# Fitting a minibinder to an FCD domain-containing protein

The starting design is a helical minibinder of 89 residues that rests its first helix against an FCD domain-containing protein from Streptoalloteichus hindustanus.

Target sequence: MARCGTVFGRYLAAVQRFVAQLDQPEDAARLGGMTRAVLGGDGAAMITFLCTARKCLTTHNAPEGLWAWHEKALAIVIDRAVAGSALERLDSETHQRMLRSYRSAGGSPVDL

Starting binder: MSRAERLKRLAFKLLDLREEADARGDTNVVDDIDAIIQILVGTRKFIDSVDLEELKREVRRNVSEEYARILIRFIDELEALIEEARRDE

Here is the predicted structure of the unmutated complex.
């Protein structure tokens, strides 16, 4: 059984509960349609979900607690998306030293 | 400042503009911002496949002059980061 214990996963559940209480089927369908992509862990999809959810939170005057979760989830998703970017990995001096050392031993960058 | 921090700052600038554009119903601006974000968080293979000069031309065609100037500045920042990353290889 897959567990959704991440900050984003808990935010996703909280947004779904909020939308269910509004009885707004258009919002529920829009956010629900994105769920498969965001559970796959795609950073771009998670950012798009956060943007779509923010619009819903604004429109329906979401409580402060849900906004706090939104901000936390956004920060973590951005941090993870940037950390996974090819541009960040190439910039890291520590990462580059590891790759040079690993290559000298005959390894492949994808094995890191 | 690290490349990771520069990428985060650019991502948040893009998201701030996206919220403003979305509130105004500027769908083309939102779509252009989403394309830039996809490059920013992209794999090496995806980034290498993108023609940034064509993206700038698309932006100039599809959005107002004011938005185009802002978005092209963001694309130029991203291009600089890509060039730095390639030089460090």
């Amino acid at each position: 059984m897959a567990r959704c214990g991440t900050v984003f996963g808990r935010y996703l559940a909280a947004v779904q509960r909020f939308v269910a209480q509004l009885d707004q089927p258009e919002d529920a369908a829009r956010l629900g349609g994105m769920t498969r992509a965001v559970l796959g862990g795609d950073g771009a999809a998670m950012i798009t979900f956060l943007c779509t959810a923010r619009k819903c939170l604004t429109t329906h005057n979401a409580p402060e607690g849900l906004w706090a979760w939104h901000e936390k989830a956004l920060a973590i998703v951005i941090d993870r998306a940037v950390a996974g970017s090819a541009l960040e990995r190439l910039d890291s001096e520590t990462h580059q030293r590891m790759l040079r050392s690993y290559r000298s031993a005959g390894g492949s960058p994808v094995d890191l | 400042m690290s490349r990771a921090e520069r990428l985060k700052r650019l991502a948040f600038k893009l998201l701030d503009l996206r919220e403003e554009a979305d509130a105004r119903g500027d769908t083309n601006v939102v779509d252009d911002i989403d394309a830039i974000i996809q490059i920013l968080v992209g794999t090496r293979k995806f980034i290498d496949s993108v023609d940034l000069e064509e993206l700038k031309r698309e932006v100039r065609r599809n959005v107002s002059e004011e938005y185009a100037r802002i978005l092209i500045r963001f694309i130029d920042e991203l291009e600089a980061l890509i060039e730095e990353a390639r030089r460090d290889e």

Along that helix, binder Leu7, Ala11, Phe12 and Leu15 cover a hydrophobic strip that includes target Leu74, Ile78 and Val82. Binder Lys8, Glu19 and Asp22 form salt bridges with target Asp79, Arg54 and Lys55, respectively. Binder Leu40, Gly42 and Arg3 hydrogen-bond to a target loop at Ser85, Ala86 and Leu87.

All structures and binding effects here are a prediction model's presumably sensible estimates, not measurements. Each design is compared with the parent sequence, the best so far, and residues are the binder's unless marked as the target's.

## Design 1

Q: Phe12 lies against target Leu74 and Ile78, Leu15 touches target Ile78, and Glu19 pairs with target Arg54. Should p.Phe12Tyr/p.Leu15Val/p.Glu19Trp be considered a gain-of-binding variant?

A: Yes, it is predicted to gain binding and becomes the parent sequence. Tyr12 keeps the old ring's contacts, Val15 meets target Cys51, and Trp19 spreads over target Arg54, Lys55 and Thr58. Asp16 takes over the salt bridge to target Arg54. The indole may help by covering the hydrocarbon stems of the basic side chains, though no mutation is tested alone.

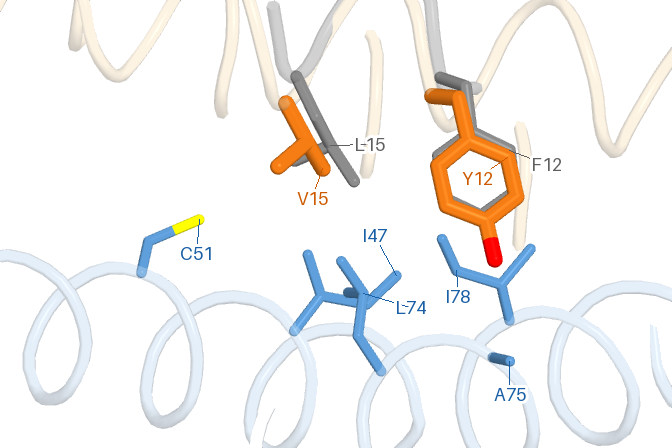
The p.Leu15Val/p.Phe12Tyr sites, with old side chains gray, new ones orange, and target residues including Cys51, Leu74 and Ile78 blue. Each close-up shows one of several predicted models, with close polar atoms joined by dashes; only those that persist from model to model count as bonds in the text.

## Design 2

Q: Leu7 contacts target Val82 and Leu87, Tyr12 covers target Leu74 and Ile78, and binder Ile47 meets target Leu87. Is p.Leu7Glu/p.Tyr12Glu/p.Ile47Val neutral as far as binding goes?

A: No, it is predicted to be highly detrimental. No reliable bound arrangement emerges, plausibly because carboxylates are costly to bury against a hydrophobic strip.

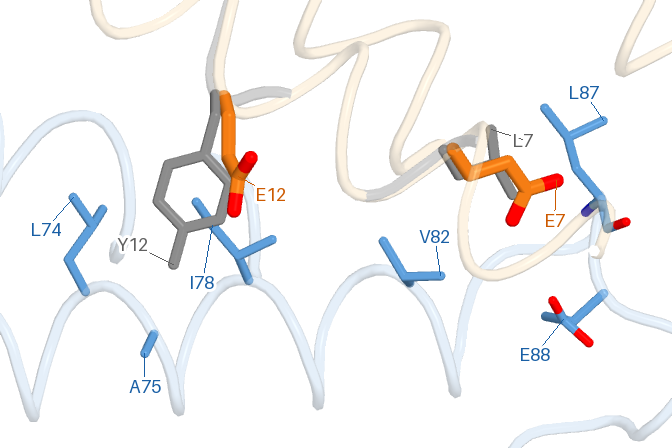
The p.Leu7Glu/p.Tyr12Glu sites overlaid on the parent pose, with target Leu74, Ile78, Val82 and Leu87.

## Design 3

Q: Arg3 hydrogen-bonds to the backbone of target Leu87, while Ala11 and Tyr12 share target Ile78. If we introduce p.Arg3Tyr/p.Ala11Met/p.Tyr12Arg, should we expect improvement?

A: No, expect a steep decline. The binder's placement becomes uncertain. A lost hydrogen bond, crowding by methionine or a charge on the hydrophobic strip could each contribute.

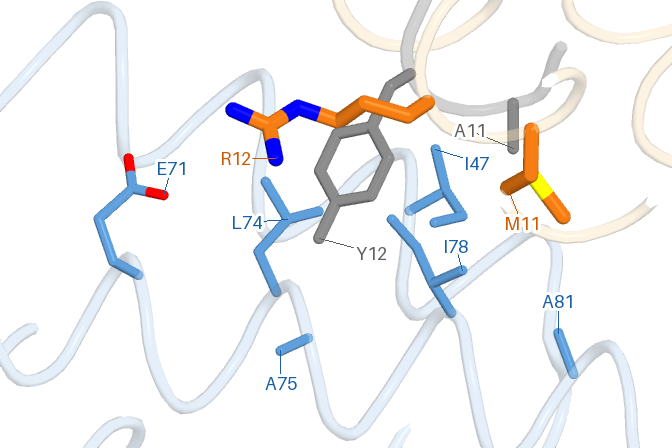
The p.Tyr12Arg/p.Ala11Met sites with target Leu74, Ile78 and Ala81.

## Design 4

Q: Tyr12 rests on target Leu74 and Ile78, Arg18 leans on target Cys51, and Leu78 grazes target Leu87. Does p.Tyr12Ile/p.Arg18Leu/p.Leu78Tyr count as a gain-of-binding variant?

A: No, predicted binding drops sharply, leaving no dependable contacts to inspect. Hydrophobicity alone may not replace the ring at position 12, but the other mutations could also be responsible.

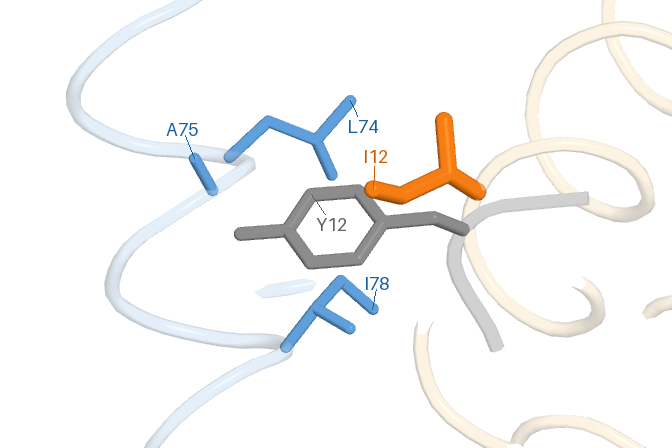
The p.Tyr12Ile site with target Leu74, Ala75 and Ile78.

## Design 5

Q: Tyr12 covers target Leu74 and Ile78, Asp22 pairs with target Lys55, and the Leu40 backbone hydrogen-bonds to target Ser85. Is p.Tyr12Ala/p.Asp22Glu/p.Leu40His a neutral change?

A: No, it is computed to be very harmful, and the complex is poorly defined. Alanine probably leaves hydrophobic surface uncovered, while the other mutations may disturb the polar contacts.

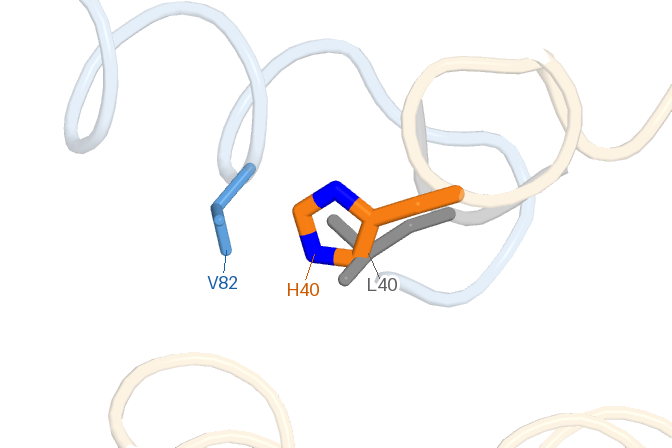
The p.Leu40His site superimposed on the parent pose, with target Val82.

## Design 6

Q: Arg3 bonds to the backbone of target Leu87, Asp22 pairs with target Lys55, and Gln38 brushes target Ala44. Should we expect p.Arg3Lys/p.Asp22Glu/p.Gln38Met to improve the binder?

A: No, expect a large decline, with no convincing docked position. Every charge is preserved, which suggests that reach and hydrogen-bond geometry matter, although methionine may share the blame.

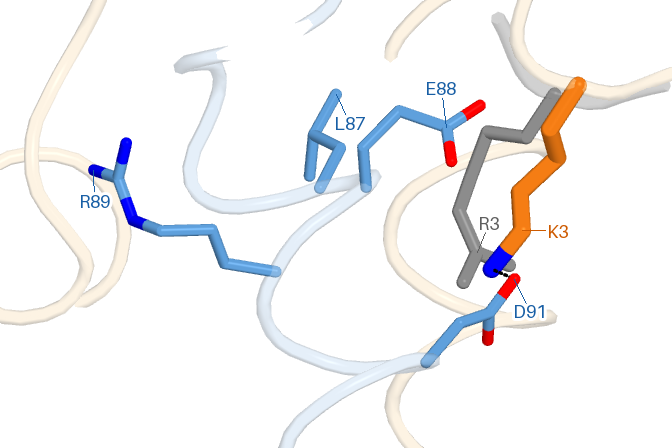
The p.Arg3Lys site with target Leu87, Glu88 and Asp91.

## Design 7

Q: Ala11 touches target Ile78. Should p.Ala11Ile be considered a gain-of-binding variant?

A: Yes, the predicted gain is large, and this becomes the parent sequence. Ile11 still contacts target Ile78, and its larger, branched side chain probably fills space that alanine leaves empty. The gain comes despite losing the salt bridge from Asp16 to target Arg54.

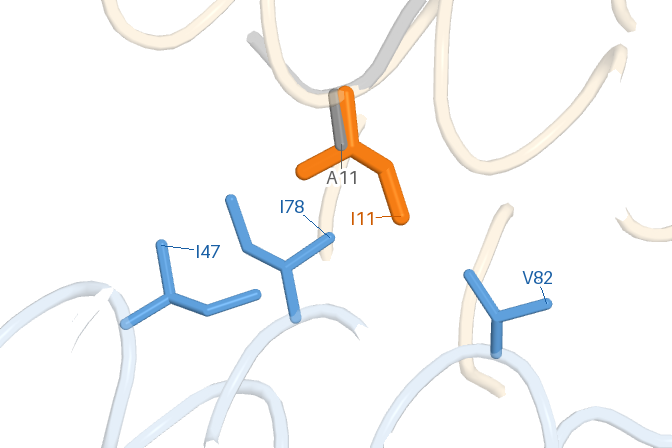
The p.Ala11Ile site with target Ile47, Ile78 and Val82.

## Design 8

Q: Arg18 contacts target Cys51, Gly42 bonds backbone to backbone with target Ala86, and Leu81 skims target Leu87. Is p.Arg18Glu/p.Gly42Ser/p.Leu81Ile neutral for binding?

A: No, it is strongly detrimental in the prediction, which cannot settle on a placement. The loop may need glycine's backbone freedom, or the charge reversal may be costly.

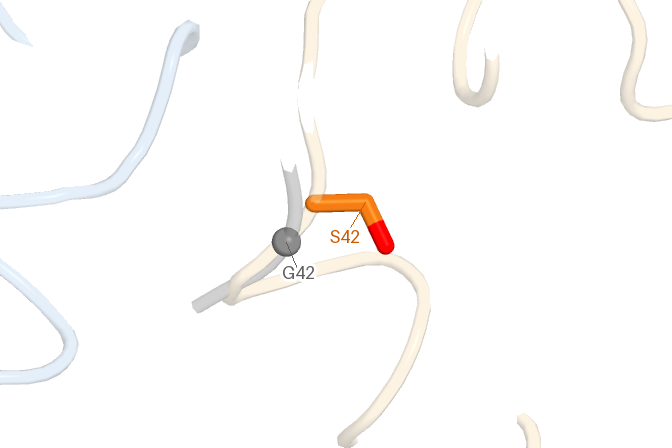
The p.Gly42Ser site, with no target residue near enough to draw.

## Design 9

Q: Leu7 nestles among target Val82, Leu87 and Glu88, Ala85 meets target Leu87, and Asp88 has no lasting target contact. If we introduce p.Leu7Tyr/p.Ala85Ile/p.Asp88Glu, should the binder improve?

A: No, expect a severe decline. The binder shifts, with Tyr7 against target Val82, Ser85 and Ala86. Ile85 retains target Leu87, and binder Glu88 stays unengaged. Asp16 regains target Arg54 and Val41 reaches target Gly43, but Arg3 and Gly42 lose their hydrogen bonds to the target loop. The bulky ring may pry that loop away.

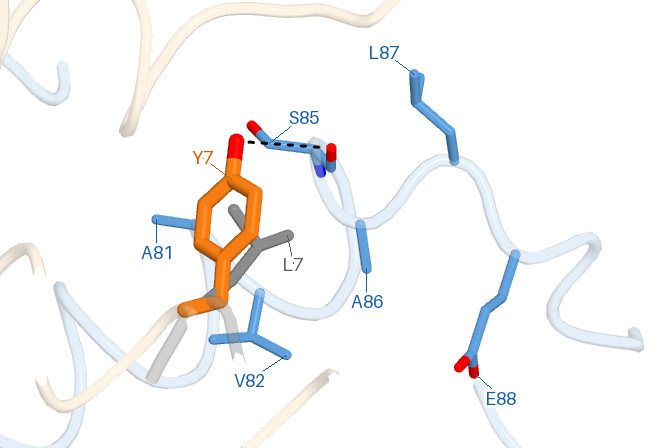
The p.Leu7Tyr site with target Val82, Ser85, Ala86 and Leu87.

## Design 10

Q: Lys8 touches target Ile78 and pairs with target Asp79, while binder Ile47 and Ile82 contact target Leu87. Is p.Lys8Arg/p.Ile47Leu/p.Ile82Arg a gain-of-binding variant?

A: No, predicted binding is about the same, so the parent sequence stays. Arg8 keeps only the salt bridge, Leu47 holds target Leu87, and Arg82 scarcely reaches it. Gln38 leaves target Ala44. New packing of Leu81 against target Leu87 and a hydrogen bond from the Ala4 backbone to target Glu88 may offset the losses.

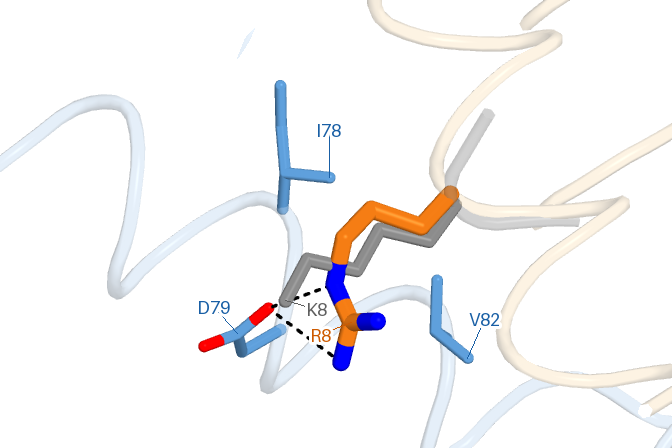
The p.Lys8Arg site with target Ile78, Asp79 and Val82.

## Design 11

Q: Leu7 sits among target Val82, Leu87 and Glu88. Is p.Leu7Phe neutral as far as binding goes?

A: No, it is predicted to be very damaging. Phe7 contacts target Val82, Ser85 and Leu87, but Arg3 and Leu40 lose their hydrogen bonds to the target loop, and Asp22 loses its packing against target Lys55. As with tyrosine, a ring seems too bulky here.

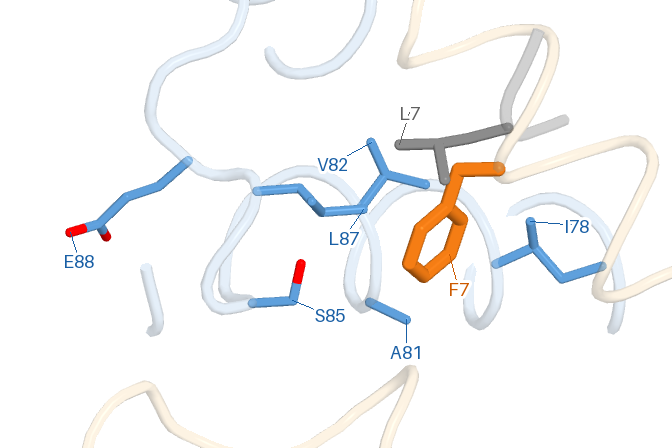
The p.Leu7Phe site with target Val82, Ser85 and Leu87.

## Design 12

Q: Tyr12 covers target Leu74 and Ile78, Asp22 pairs with target Lys55, and Glu58 has no regular target partner. Should we expect improvement from p.Tyr12Leu/p.Asp22Lys/p.Glu58Arg?

A: No, expect a major decline, without a trustworthy complex. Lys22 probably repels target Lys55, and removing the ring at position 12 may add to the cost.

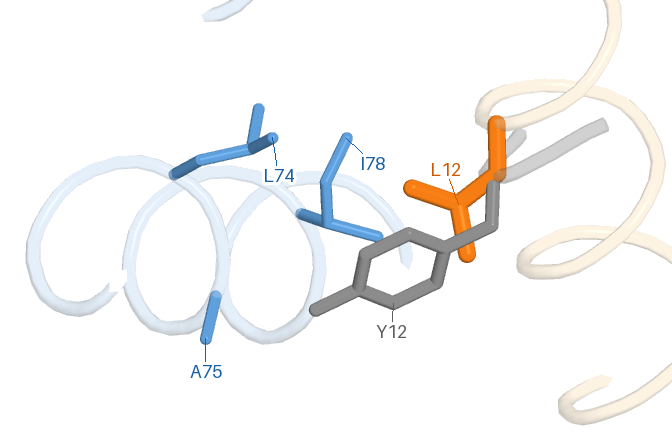
The p.Tyr12Leu site with target Leu74, Ala75 and Ile78.

## Design 13

Q: Val41 lies against target Ala44 and Ala81. Should p.Val41Arg be considered a gain-of-binding variant?

A: No, a heavy loss of binding is predicted, and the binder finds no clear seat. A long, charged side chain presumably cannot fit this small nonpolar site.

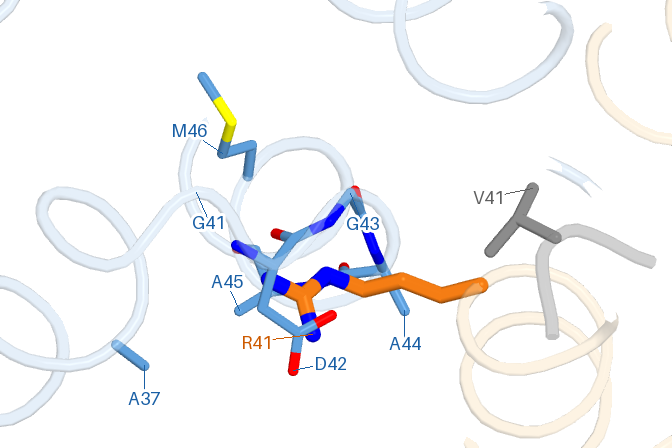
The p.Val41Arg site overlaid on the parent pose, with target Asp42, Gly43 and Ala44.

## Design 14

Q: Lys8 contacts target Ile78 and Asp79, Arg44 grazes target Ala86, and binder Ile47 meets target Leu87. Is p.Lys8Arg/p.Arg44Val/p.Ile47Lys a neutral change?

A: No, it is modelled as highly detrimental, with the interface unresolved. Arg8 is tolerated in design 10, so suspicion falls on placing lysine beside target Leu87, or on losing Arg44.

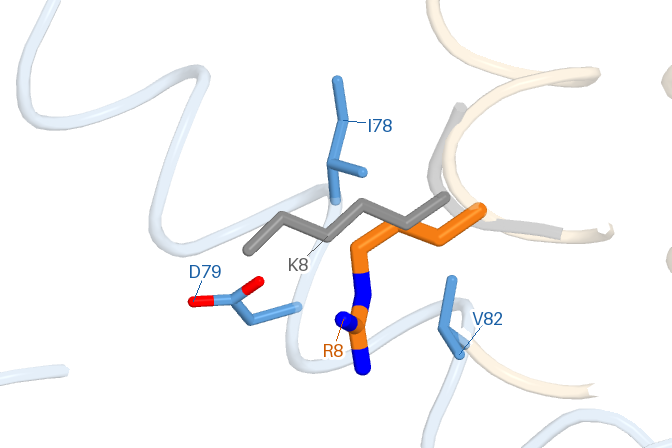
The p.Lys8Arg site superimposed on the parent pose, with target Ile78, Asp79 and Val82.

## Design 15

Q: Gln38 touches target Ala44, while Asp31 and Ser64 make no consistent target contact. If we introduce p.Asp31Asn/p.Gln38Lys/p.Ser64Gly, should we expect the binder to improve?

A: Yes, improvement is expected, and these mutations are carried forward. Lys38 still touches target Ala44, and Asn31 and Gly64 remain unengaged, so the contacts do not explain the gain.

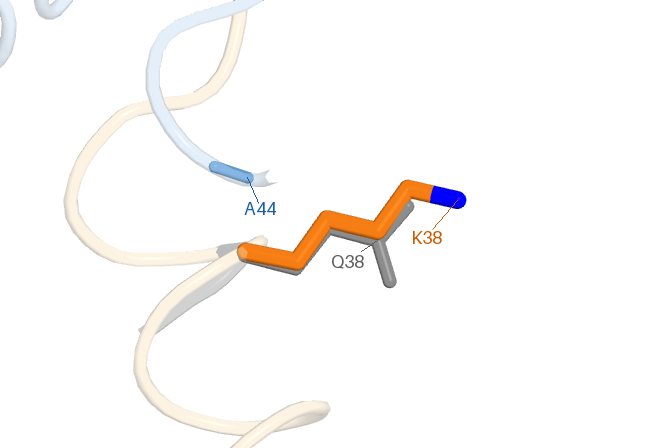
The p.Gln38Lys site with target Ala44.

## Design 16

Q: Thr43, in the loop after the second helix, lightly touches target Ala86. Does p.Thr43Gly count as a gain-of-binding variant?

A: No, predicted binding falls steeply, and the docking becomes unreliable. Another glycine beside Gly42 may loosen the backbone that bonds to the target loop.

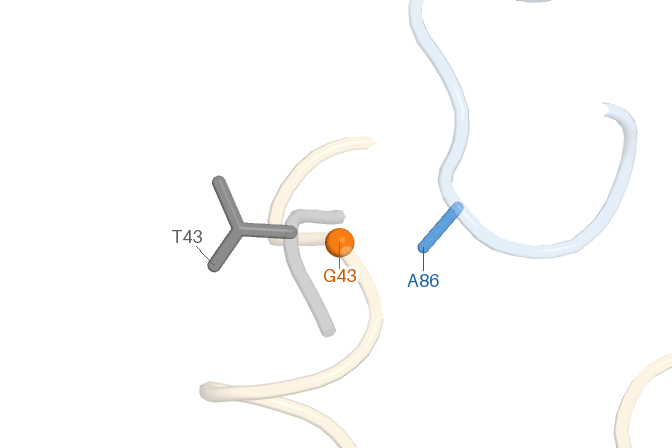
The p.Thr43Gly site overlaid on the parent pose, with target Ala86.

## What this target wants

Design 15 is the best overall and is predicted to bind far better than the start. It carries p.Ala11Ile/p.Phe12Tyr/p.Leu15Val/p.Glu19Trp/p.Asp31Asn/p.Gln38Lys/p.Ser64Gly.

Final binder: MSRAERLKRLIYKLVDLRWEADARGDTNVVNDIDAIIKILVGTRKFIDSVDLEELKREVRRNVGEEYARILIRFIDELEALIEEARRDE

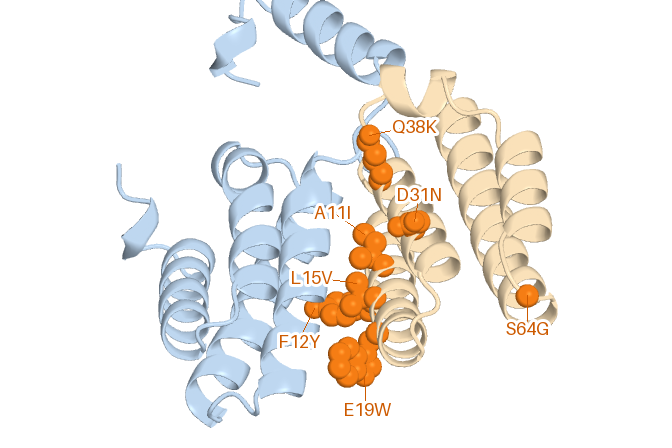
The final complex, with the target pale blue, the binder pale orange, and side chains that differ from the start as orange spheres.

The predictions favor a closely fitted hydrophobic face on the first helix. The clearest preferences are isoleucine over alanine at position 11, against target Ile78, and leucine over an aromatic ring at position 7, beside the target loop. Grouped mutations more tentatively support a ring at 12, valine at 15 and tryptophan at 19, along with Arg3 for the target Leu87 backbone, a positive residue at 8 for target Asp79, and Asp22 for target Lys55.

Beyond that helix, the predictions favor compact Val41, an unchanged Gly42–Thr43 loop, and an aliphatic side chain at binder position 47 against target Leu87. They argue against putting charges on the central hydrophobic contacts, and against added bulk or flexibility near the hydrogen bonds to the target loop.